Researcher: The target is an N-acetyltransferase from the Terrabacteria group, possibly one domain of it: MEIKRGKGKFYIGESEQDFIAHITFKNGGNNVIIVDHTFVDPSLRGQGIAAKLMKKVVDMAREENLKVVPVCSYAVTAFKRNKDYQDVLLNK

The starting nanobody is: QVQLVESGGGMVQPGGSLRLSCAASGFTASSISDSWVRRAPGKGPEWVSDIYTDYDYTWYADSVKGRFTISRDNAKNTLYLQMNSLKPEDTALYYCARRDGDDDDDSIHWGQGTQVTVSS

A model of the two together, with the target as the first chain:
Amino acid sequence: MEIKRGKGKFYIGESEQDFIAHITFKNGGNNVIIVDHTFVDPSLRGQGIAAKLMKKVVDMAREENLKVVPVCSYAVTAFKRNKDYQDVLLNK
Amino acid sequence: QVQLVESGGGMVQPGGSLRLSCAASGFTASSISDSWVRRAPGKGPEWVSDIYTDYDYTWYADSVKGRFTISRDNAKNTLYLQMNSLKPEDTALYYCARRDGDDDDDSIHWGQGTQVTVSS
Repeated sequence: MEIKRGKGKFYIGESEQDFIAHITFKNGGNNVIIVDHTFVDPSLRGQGIAAKLMKKVVDMAREENLKVVPVCSYAVTAFKRNKDYQDVLLNK
Repeated sequence: QVQLVESGGGMVQPGGSLRLSCAASGFTASSISDSWVRRAPGKGPEWVSDIYTDYDYTWYADSVKGRFTISRDNAKNTLYLQMNSLKPEDTALYYCARRDGDDDDDSIHWGQGTQVTVSS
């Protein structure tokens, strides 16, 4: 399944508004993004879709020199469990 | 048991100011973020501003940047929204919201809302 980039999101589906999975982020200014929602249609559970979406956000943050504030529960958990992501975590 | 109570709404002329308050009680879990969210007539919810507990960081929607200021008094467990240079487009029911919970599960708690009406 192809992950597409939209305004403030990565998603899988027909369009930014007609999606079966997405991860959304707000522009926080000062090169910060705030990851505030993750949704994966229940039919896609067990395929690692949320992890793939989160990795897209982390890869984007590295490429664009951004720091991440994880807010939704999936993002908070991903940053706690994945030591590879710590380079883009905003310092507290 | 948990409760969020908004106050400070009212009628104001364009260009005026209001300060909203949100008193929080009964919460035992740490807050992840506190927010102001508004619902204008005939529209869905619009997130206006957030304050993040762990990051000393605030966020504002583009429509309110430079006019609104979110703040929090931890001693009083109270969230504020200072609204300046108000416009008719800011007319809405304003809710405070708190996202709390542990890392594997989060909950959003809502107040009942306070009405802000901006009209000439």

Modeller: Every structure and every verdict on binding here is predicted from a modelled interface, not measured.

Researcher: Numbering each chain sequentially, the first step is Asp103→Ser in the binder's CDR3. What happens?

Modeller: Computed binding is about the same. The mutation trades a negative charge for a small hydroxyl group in a very acidic loop, but neither version has a reliable placement on the target. The starting design remains the parent sequence.

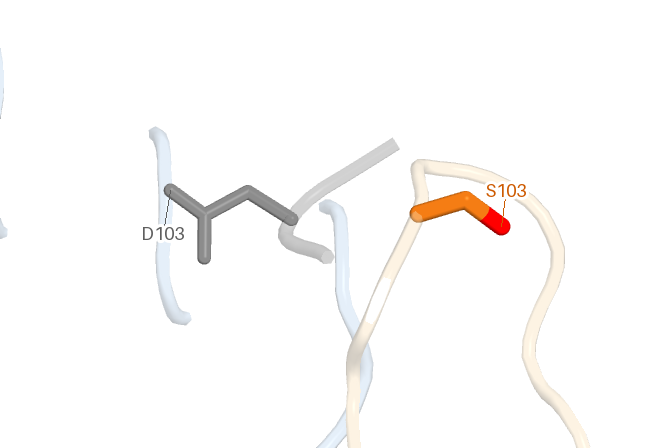
Binder mutation Asp103→Ser is shown with the old side chain gray and the new one orange; target residues, blue in close-ups, are too distant to appear here. Dashes in these pictures mark polar contacts in a single prediction; only those that persist from model to model count as bonds in the text.

Researcher: What about Ser33→Phe/Asp50→Ser/Asp54→Arg, across CDR1 and CDR2?

Modeller: That variant is less likely to bind, by the model. It adds an aromatic ring to CDR1 and makes CDR2 less negative. The binder's position is uncertain before and after, so contacts cannot explain the decline. The mutations are dropped.

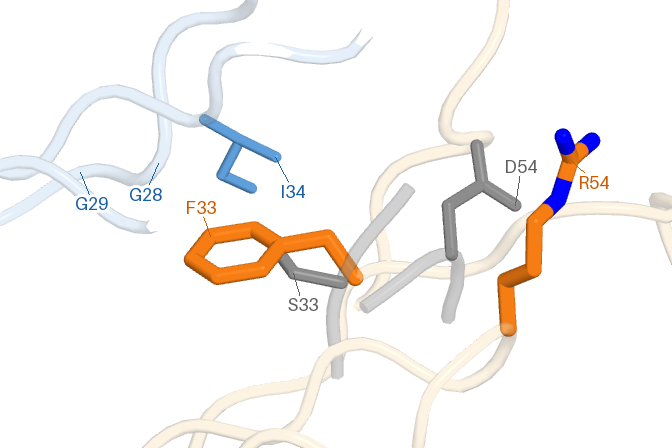
Binder mutations Ser33→Phe/Asp54→Arg are shown with target Gly28, Gly29 and Ile34.

Researcher: And Tyr52→Asn/Tyr55→Asp/Tyr57→Lys, all in CDR2?

Modeller: Computed binding goes down, and the parent sequence stays. Three aromatic side chains become polar or charged, which may remove useful packing surface, but there is no trustworthy complex to check that against.

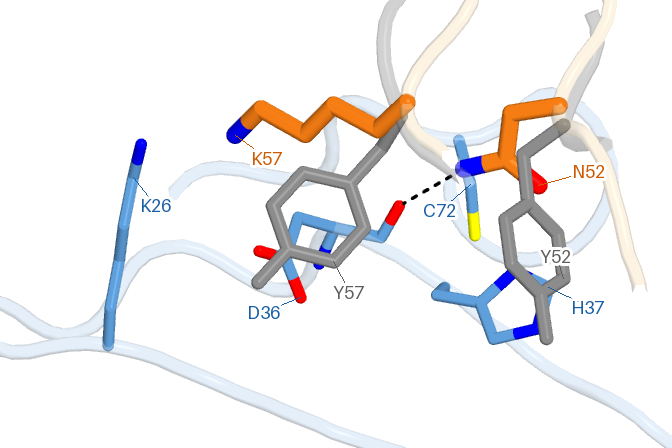
Binder mutations Tyr52→Asn/Tyr57→Lys appear with target Lys26, Asp36, His37 and Cys72.

Researcher: How does Ile32→Leu/Gly101→Tyr/Asp105→Gly fare?

Modeller: It is computed to be roughly neutral. CDR1 gets a differently branched hydrophobic side chain, while CDR3 gains a ring and loses a charge. The binder still has no dependable docking position, and the set is not kept.

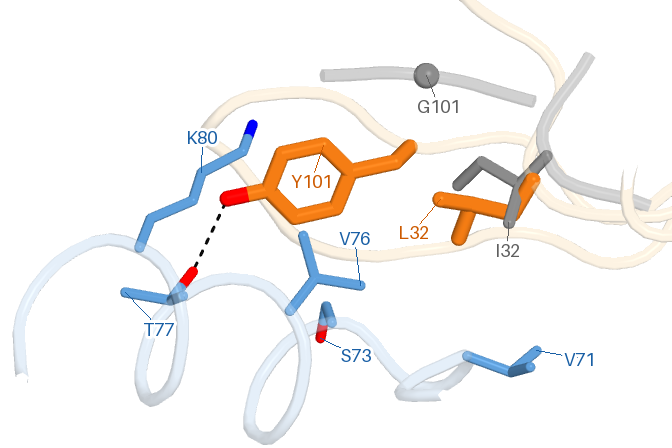
Binder mutations Ile32→Leu/Gly101→Tyr are drawn with target Val71, Ser73, Val76 and Thr77.

Researcher: What does Asp54→Trp/Tyr55→Asp/Asp106→Val do?

Modeller: The combination is computed to be unfavorable and is set aside. It reverses the order of an acid and an aromatic in CDR2 and removes an acid from CDR3. With neither design placed reliably, the cause is unclear.

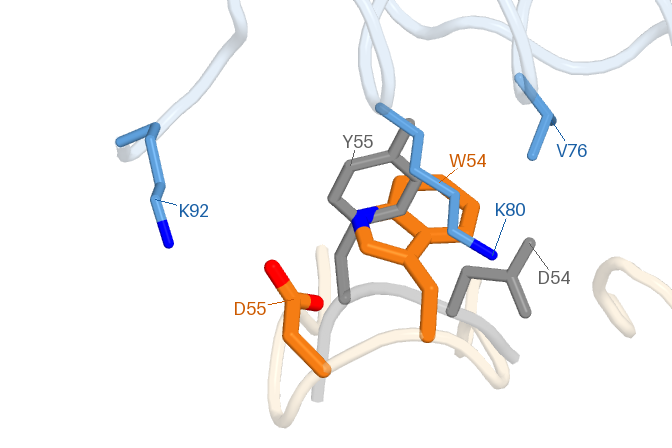
Binder mutations Asp54→Trp/Tyr55→Asp are shown with target Val76, Lys80 and Lys92.

Researcher: What about Tyr57→Val alone, in CDR2?

Modeller: Computed binding goes up sharply. The binder now takes a well-defined position, with Val57 against Ile34 on a target strand. Valine is compact and nonpolar, a natural partner for isoleucine, and the larger tyrosine may have kept the loop from settling there. This variant becomes the parent sequence.

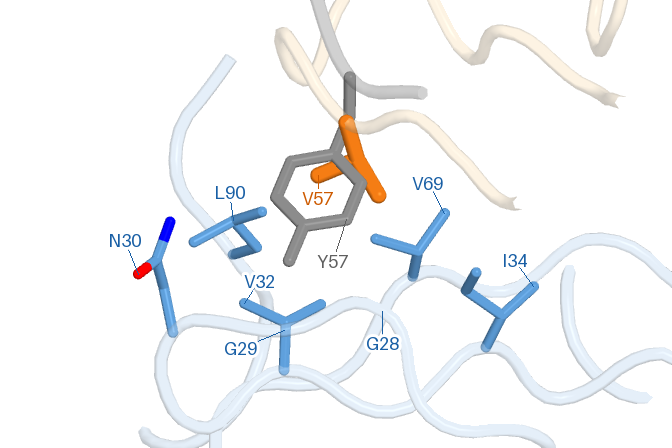
Binder mutation Tyr57→Val appears with target Gly28, Val32, Ile34, Val69 and Leu90.

Researcher: How does Tyr52→Met/Tyr55→Trp/Arg99→Thr compare with that?

Modeller: It is far less likely to bind, by the model. In the parent sequence, Tyr52 rests on target Ile34 and Val71, and Tyr55 lies against target Val69, Pro70, Leu90 and Lys92. Arg99 in CDR3 also meets target Val71. With all three replaced, the binder loses its defined position. The fit to this largely nonpolar patch probably depends on shape, though no single mutation can be blamed. None is kept.

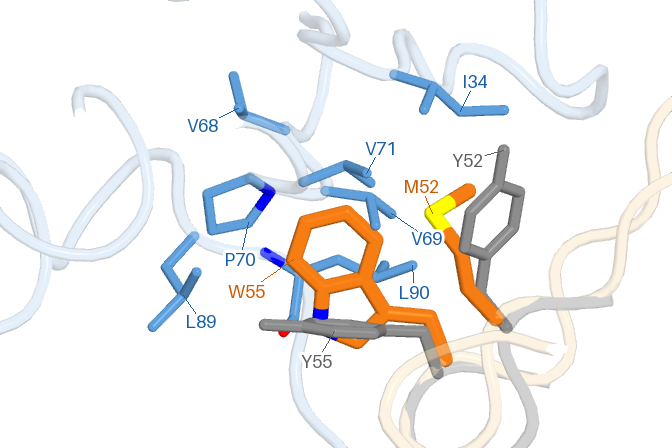
Binder mutations Tyr52→Met/Tyr55→Trp are drawn with target Ile34, Val69, Pro70, Val71 and Leu90.

Researcher: And Asp34→Leu/Asp54→Leu/Asp103→Glu, one in each CDR?

Modeller: Computed binding goes down, so the parent sequence stands. Binder position 34 makes no consistent contact either way. Leu54 gives up the contact Asp54 has with target Lys92, and binder Tyr55 loses that lysine too. Glu103 keeps the charge of Asp103 but not its hydrogen bond to target Thr77. Any of these losses could contribute.

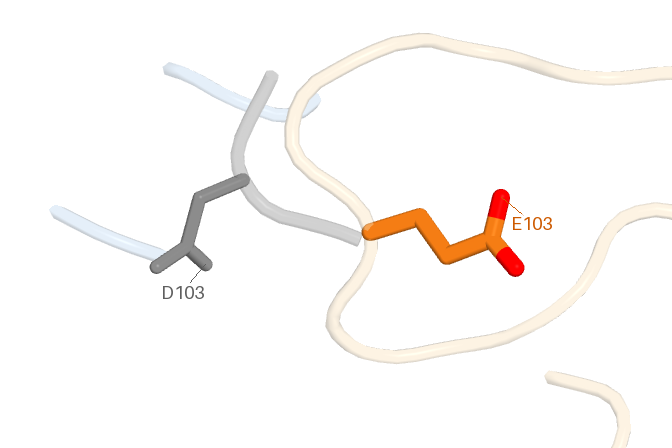
Binder mutation Asp103→Glu is shown with no target residue near enough to draw.

Researcher: What comes of Tyr52→Phe/Asp103→Leu/Asp106→Asn?

Modeller: This step is computed to be strongly unfavorable and is discarded. Phe52 still covers target Ile34 and Val71 and adds Val69. In CDR3, Leu103 trades the hydrogen bond to target Thr77 for packing against Val76, and Asn106 loses the light touch of Asp106 on target Cys72 and Ser73. The polar losses may matter, but the contacts do not fully explain so large a drop.

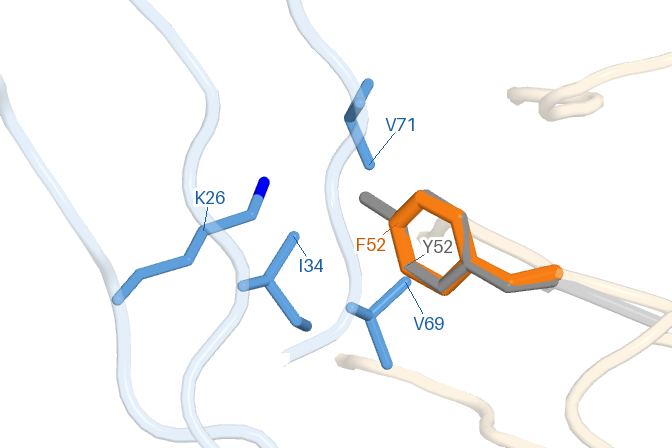
Binder mutation Tyr52→Phe appears with target Lys26, Ile34, Val69 and Val71.

Researcher: What about Asp54→Glu/Val57→Thr/Asp106→Glu?

Modeller: Computed binding goes down steeply, and the binder can no longer be placed with confidence. The acids beside target Lys92 and Cys72 each grow by a carbon, and threonine brings a hydroxyl to where Val57 meets target Ile34. Chemically conservative changes can apparently upset this fit when combined. The parent sequence is unchanged.

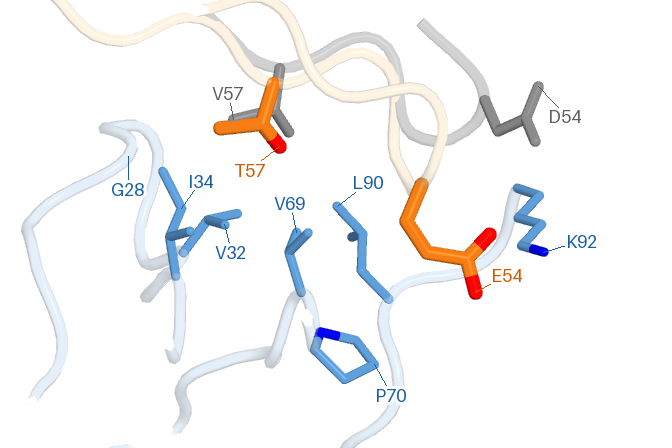
Binder mutations Asp54→Glu/Val57→Thr are shown with target Val32, Ile34, Val69 and Lys92.

Researcher: And Gly101→Tyr/Asp103→Pro/Ile108→Val, all in CDR3?

Modeller: That variant is more likely to bind, by the model. Gly101 has no lasting contact, whereas Tyr101 lies against Val76 on the target helix. Pro103 gives up the hydrogen bond to target Thr77, position 108 has no regular partner before or after, and binder Tyr55 picks up target Leu89. The new ring is a plausible source of the gain, although proline may also stiffen the loop. All three mutations are carried forward.

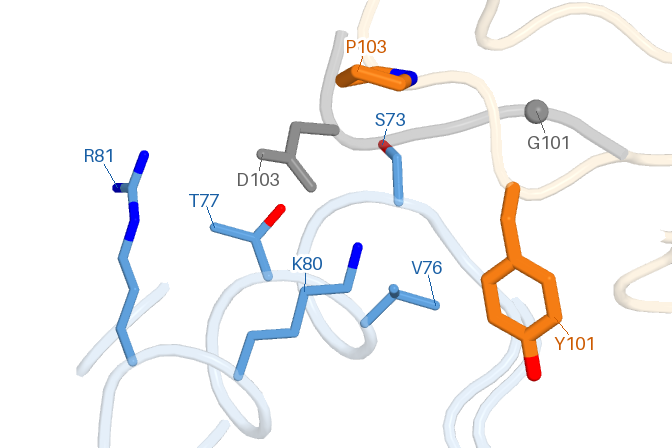
Binder mutations Gly101→Tyr/Asp103→Pro are drawn with target Ser73, Val76, Thr77 and Lys80.

Researcher: What does Tyr55→Arg do in CDR2?

Modeller: It is computed to be highly unfavorable. Tyr55 sits among target Val69, Pro70, Leu89 and Leu90, and with arginine the binder has no settled position. A flexible, charged side chain is probably a poor substitute for a ring on such a hydrophobic surface. Tyrosine stays.

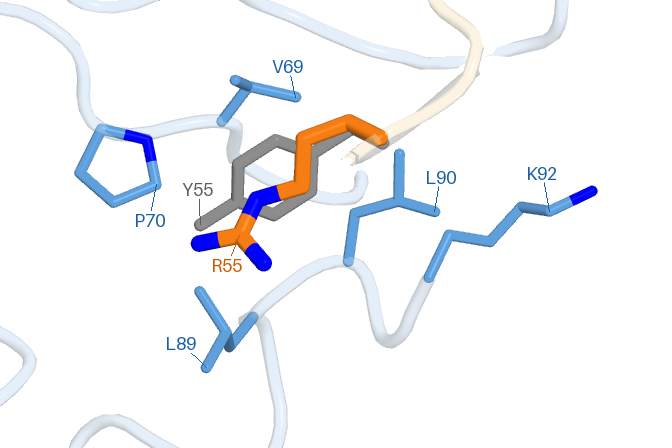
Binder mutation Tyr55→Arg appears with target Val69, Pro70, Leu89, Leu90 and Lys92.

Researcher: How about Ile32→Tyr/Asp34→Leu/Asp54→Glu?

Modeller: By the model, the design is much less likely to bind. In the parent sequence, Ile32 contacts target Val71, Asp54 grazes target Lys92, and Asp34 has no stable partner. The variant has no reliable placement. Tyrosine may be too bulky at 32, but the other two mutations have each appeared in a losing set already, so the cause stays open. All are dropped.

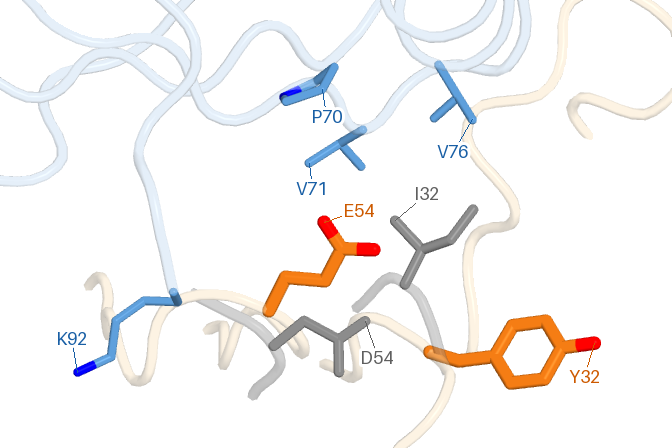
Binder mutations Ile32→Tyr/Asp54→Glu are shown with target Pro70, Val71, Val76 and Lys92.

Researcher: What happens with Ile32→Leu/Arg99→Lys/Asp105→Gly?

Modeller: Computed binding goes up, making this the parent sequence. Leu32 keeps target Val71 and also reaches Cys72. Where Arg99 only brushes Val71, Lys99 hydrogen-bonds to the target backbone at Asp36 and Val71, a good role for an amino group. Gly105 lightly touches target Ser73. Elsewhere, binder Tyr101 gains packing on Ser73 and a hydrogen bond to target Thr77, the backbone of binder Asp102 bonds to Ser73, and binder Tyr55 loses target Leu89.

No mutation can take sole credit. Leu32, Tyr101 and Gly105 together made no clear difference in the starting design, so any benefit from them seems to depend on the other changes.

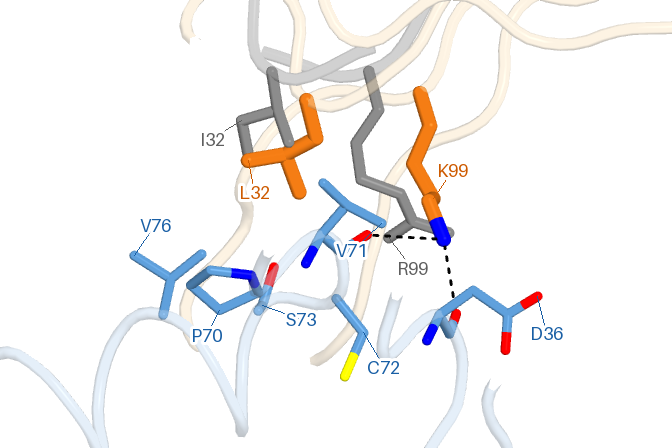
Binder mutations Ile32→Leu/Arg99→Lys are drawn with target Asp36, Val71, Cys72 and Ser73.

Researcher: And Tyr101→Asn by itself?

Modeller: The mutation is computed to be unfavorable. Tyr101 covers target Ser73 and Val76 and hydrogen-bonds to Thr77, while asparagine only skims Val76 and Lys80. The backbone bond from binder Asp102 to target Ser73 goes too. This suggests that the helix suits tyrosine's reach and ring surface, and Tyr101 is retained.

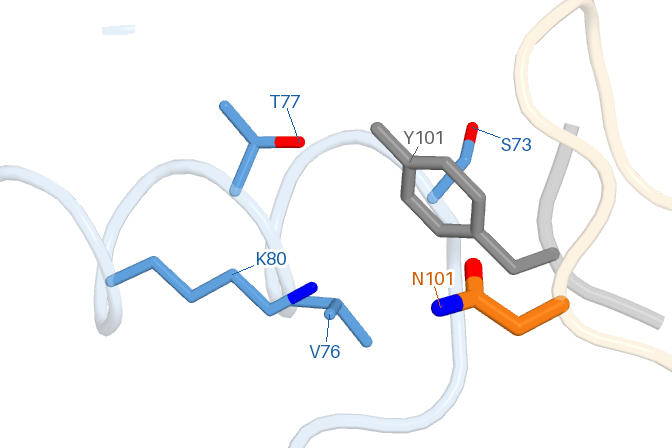
Binder mutation Tyr101→Asn appears with target Ser73, Val76, Thr77 and Lys80.

Researcher: What does Val57→Thr do on its own?

Modeller: Computed binding goes down. Threonine still meets target Ile34, but binder Asp54 loses its packing with target Lys92, as does binder Tyr55 with target Pro70. Since threonine and valine have similar shapes, the likely problem is a hydroxyl against a nonpolar surface, perhaps shifting CDR2. Valine stays.

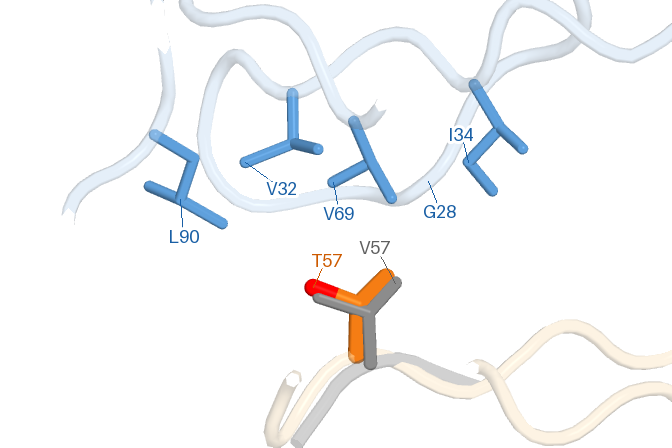
Binder mutation Val57→Thr is shown with target Val32, Ile34, Val69 and Leu90.

Researcher: How does Leu32→Arg/Lys99→Tyr/Tyr101→Asp fare?

Modeller: It is far less likely to bind, by the model, and is not kept. The original residues engage target Asp36 and the stretch from Val71 into the helix, whereas the variant has no clear docking position. Charges replace two packing side chains and the lysine's amino group disappears, so several causes are plausible.

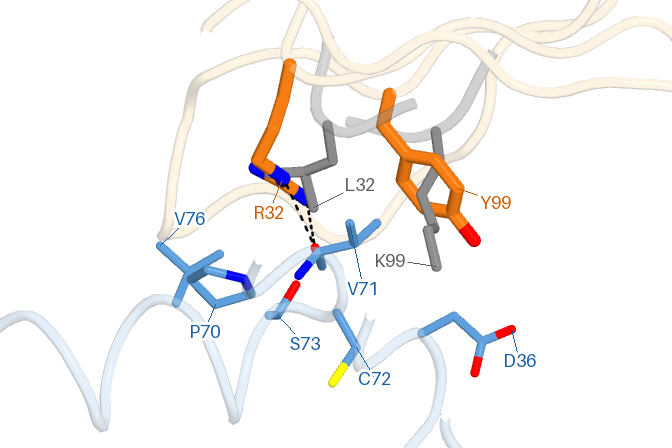
Binder mutations Leu32→Arg/Lys99→Tyr are drawn with target Asp36, Val71, Cys72 and Val76.

Researcher: What about Tyr52→Met/Asp54→Tyr/Thr58→Asn in CDR2?

Modeller: The step is computed to be unfavorable. Met52 keeps target Ile34 and Val71 but misses Val69, which Tyr52 now reaches. Tyr54 only grazes target Lys92, where Asp54 packs and offers an opposite charge. Position 58 brushes target Gly28 either way. Binder Leu32 gains target Val76, apparently not enough to compensate. The parent sequence stands.

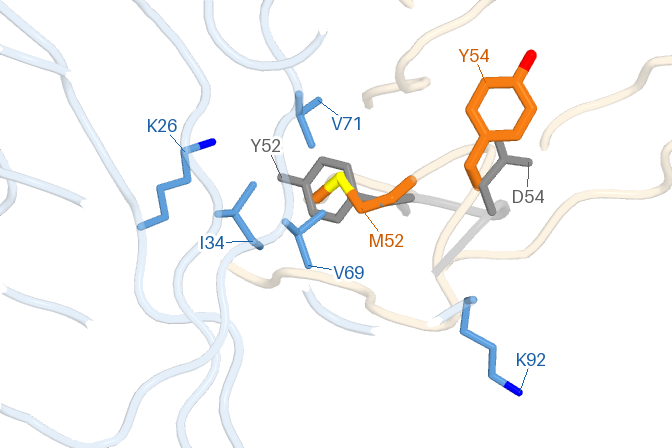
Binder mutations Tyr52→Met/Asp54→Tyr appear with target Ile34, Val69, Val71 and Lys92.

Researcher: And Trp59→Phe, also in CDR2?

Modeller: Computed binding goes down. Either ring lies against target Lys26. With phenylalanine, binder Tyr52 gains a hydrogen bond to that lysine, while binder Asp54 loses its packing with target Lys92. The broader tryptophan may cover the lysine's chain better, though the contacts do not settle it. Trp59 is kept.

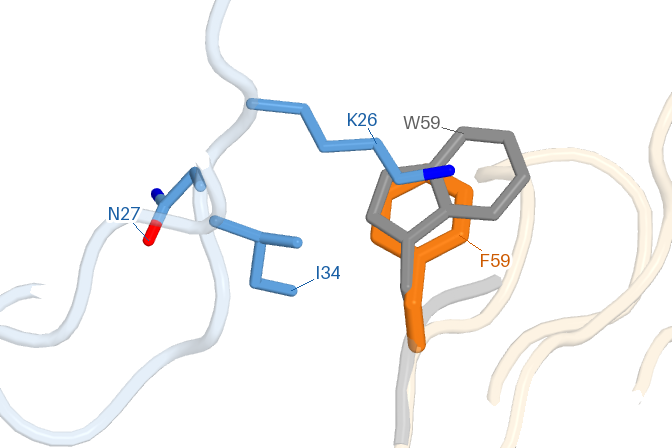
Binder mutation Trp59→Phe is shown with target Lys26, Asn27 and Ile34.

Researcher: Which design is best overall?

Modeller: The one carrying Ile32→Leu/Tyr57→Val/Arg99→Lys/Gly101→Tyr/Asp103→Pro/Asp105→Gly/Ile108→Val. By the model, it is far more likely to bind than the starting design, and its interface is predicted with confidence.

Its sequence is: QVQLVESGGGMVQPGGSLRLSCAASGFTASSLSDSWVRRAPGKGPEWVSDIYTDYDVTWYADSVKGRFTISRDNAKNTLYLQMNSLKPEDTALYYCARKDYDPDGDSVHWGQGTQVTVSS

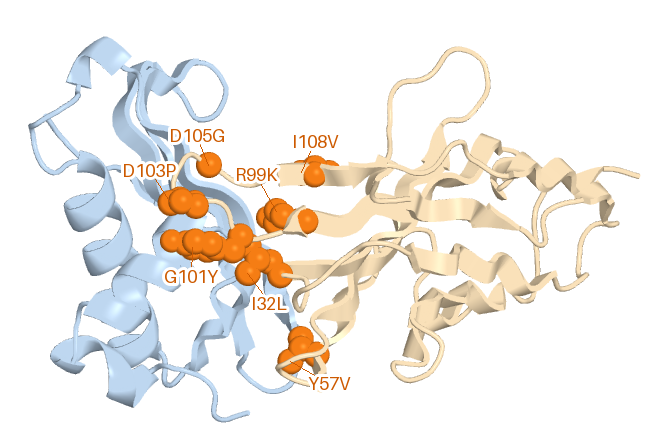
The whole final complex is shown with the target pale blue, the binder pale orange and the side chains that differ from the start as orange spheres.

Researcher: So what does this target want from a binder?

Modeller: The predictions favor a CDR2 that fits the target's nonpolar strand surface. That means compact, hydrophobic Val57 against target Ile34, and Tyr55 against target Val69, Pro70 and Leu90. Tyr52 spans target Ile34, Val69 and Val71, though it is never varied alone. The target's lysines have partners too: Lys26 meets the broad ring of binder Trp59 and forms a salt bridge with Asp50, while Lys92 meets binder Asp54 and Tyr55.

Toward the target helix, the predictions favor Tyr101, whose ring and hydroxyl suit target Ser73, Val76 and Thr77. With support only from combined mutations, they also favor aliphatic Leu32 against target Val71 and Cys72, and Lys99 donating hydrogen bonds to the target backbone. Binder Asp106 and the backbone of Asp102 add hydrogen bonds to target Ser73.

The changes most clearly predicted to weaken binding are tyrosine's bulk or threonine's polarity at binder position 57, arginine at 55, a smaller ring at 59 and a short polar side chain at 101. Every set that replaces Tyr52, Asp54 or Asp106 is also computed to be unfavorable, so those are best left in place, even though their separate contributions are unknown.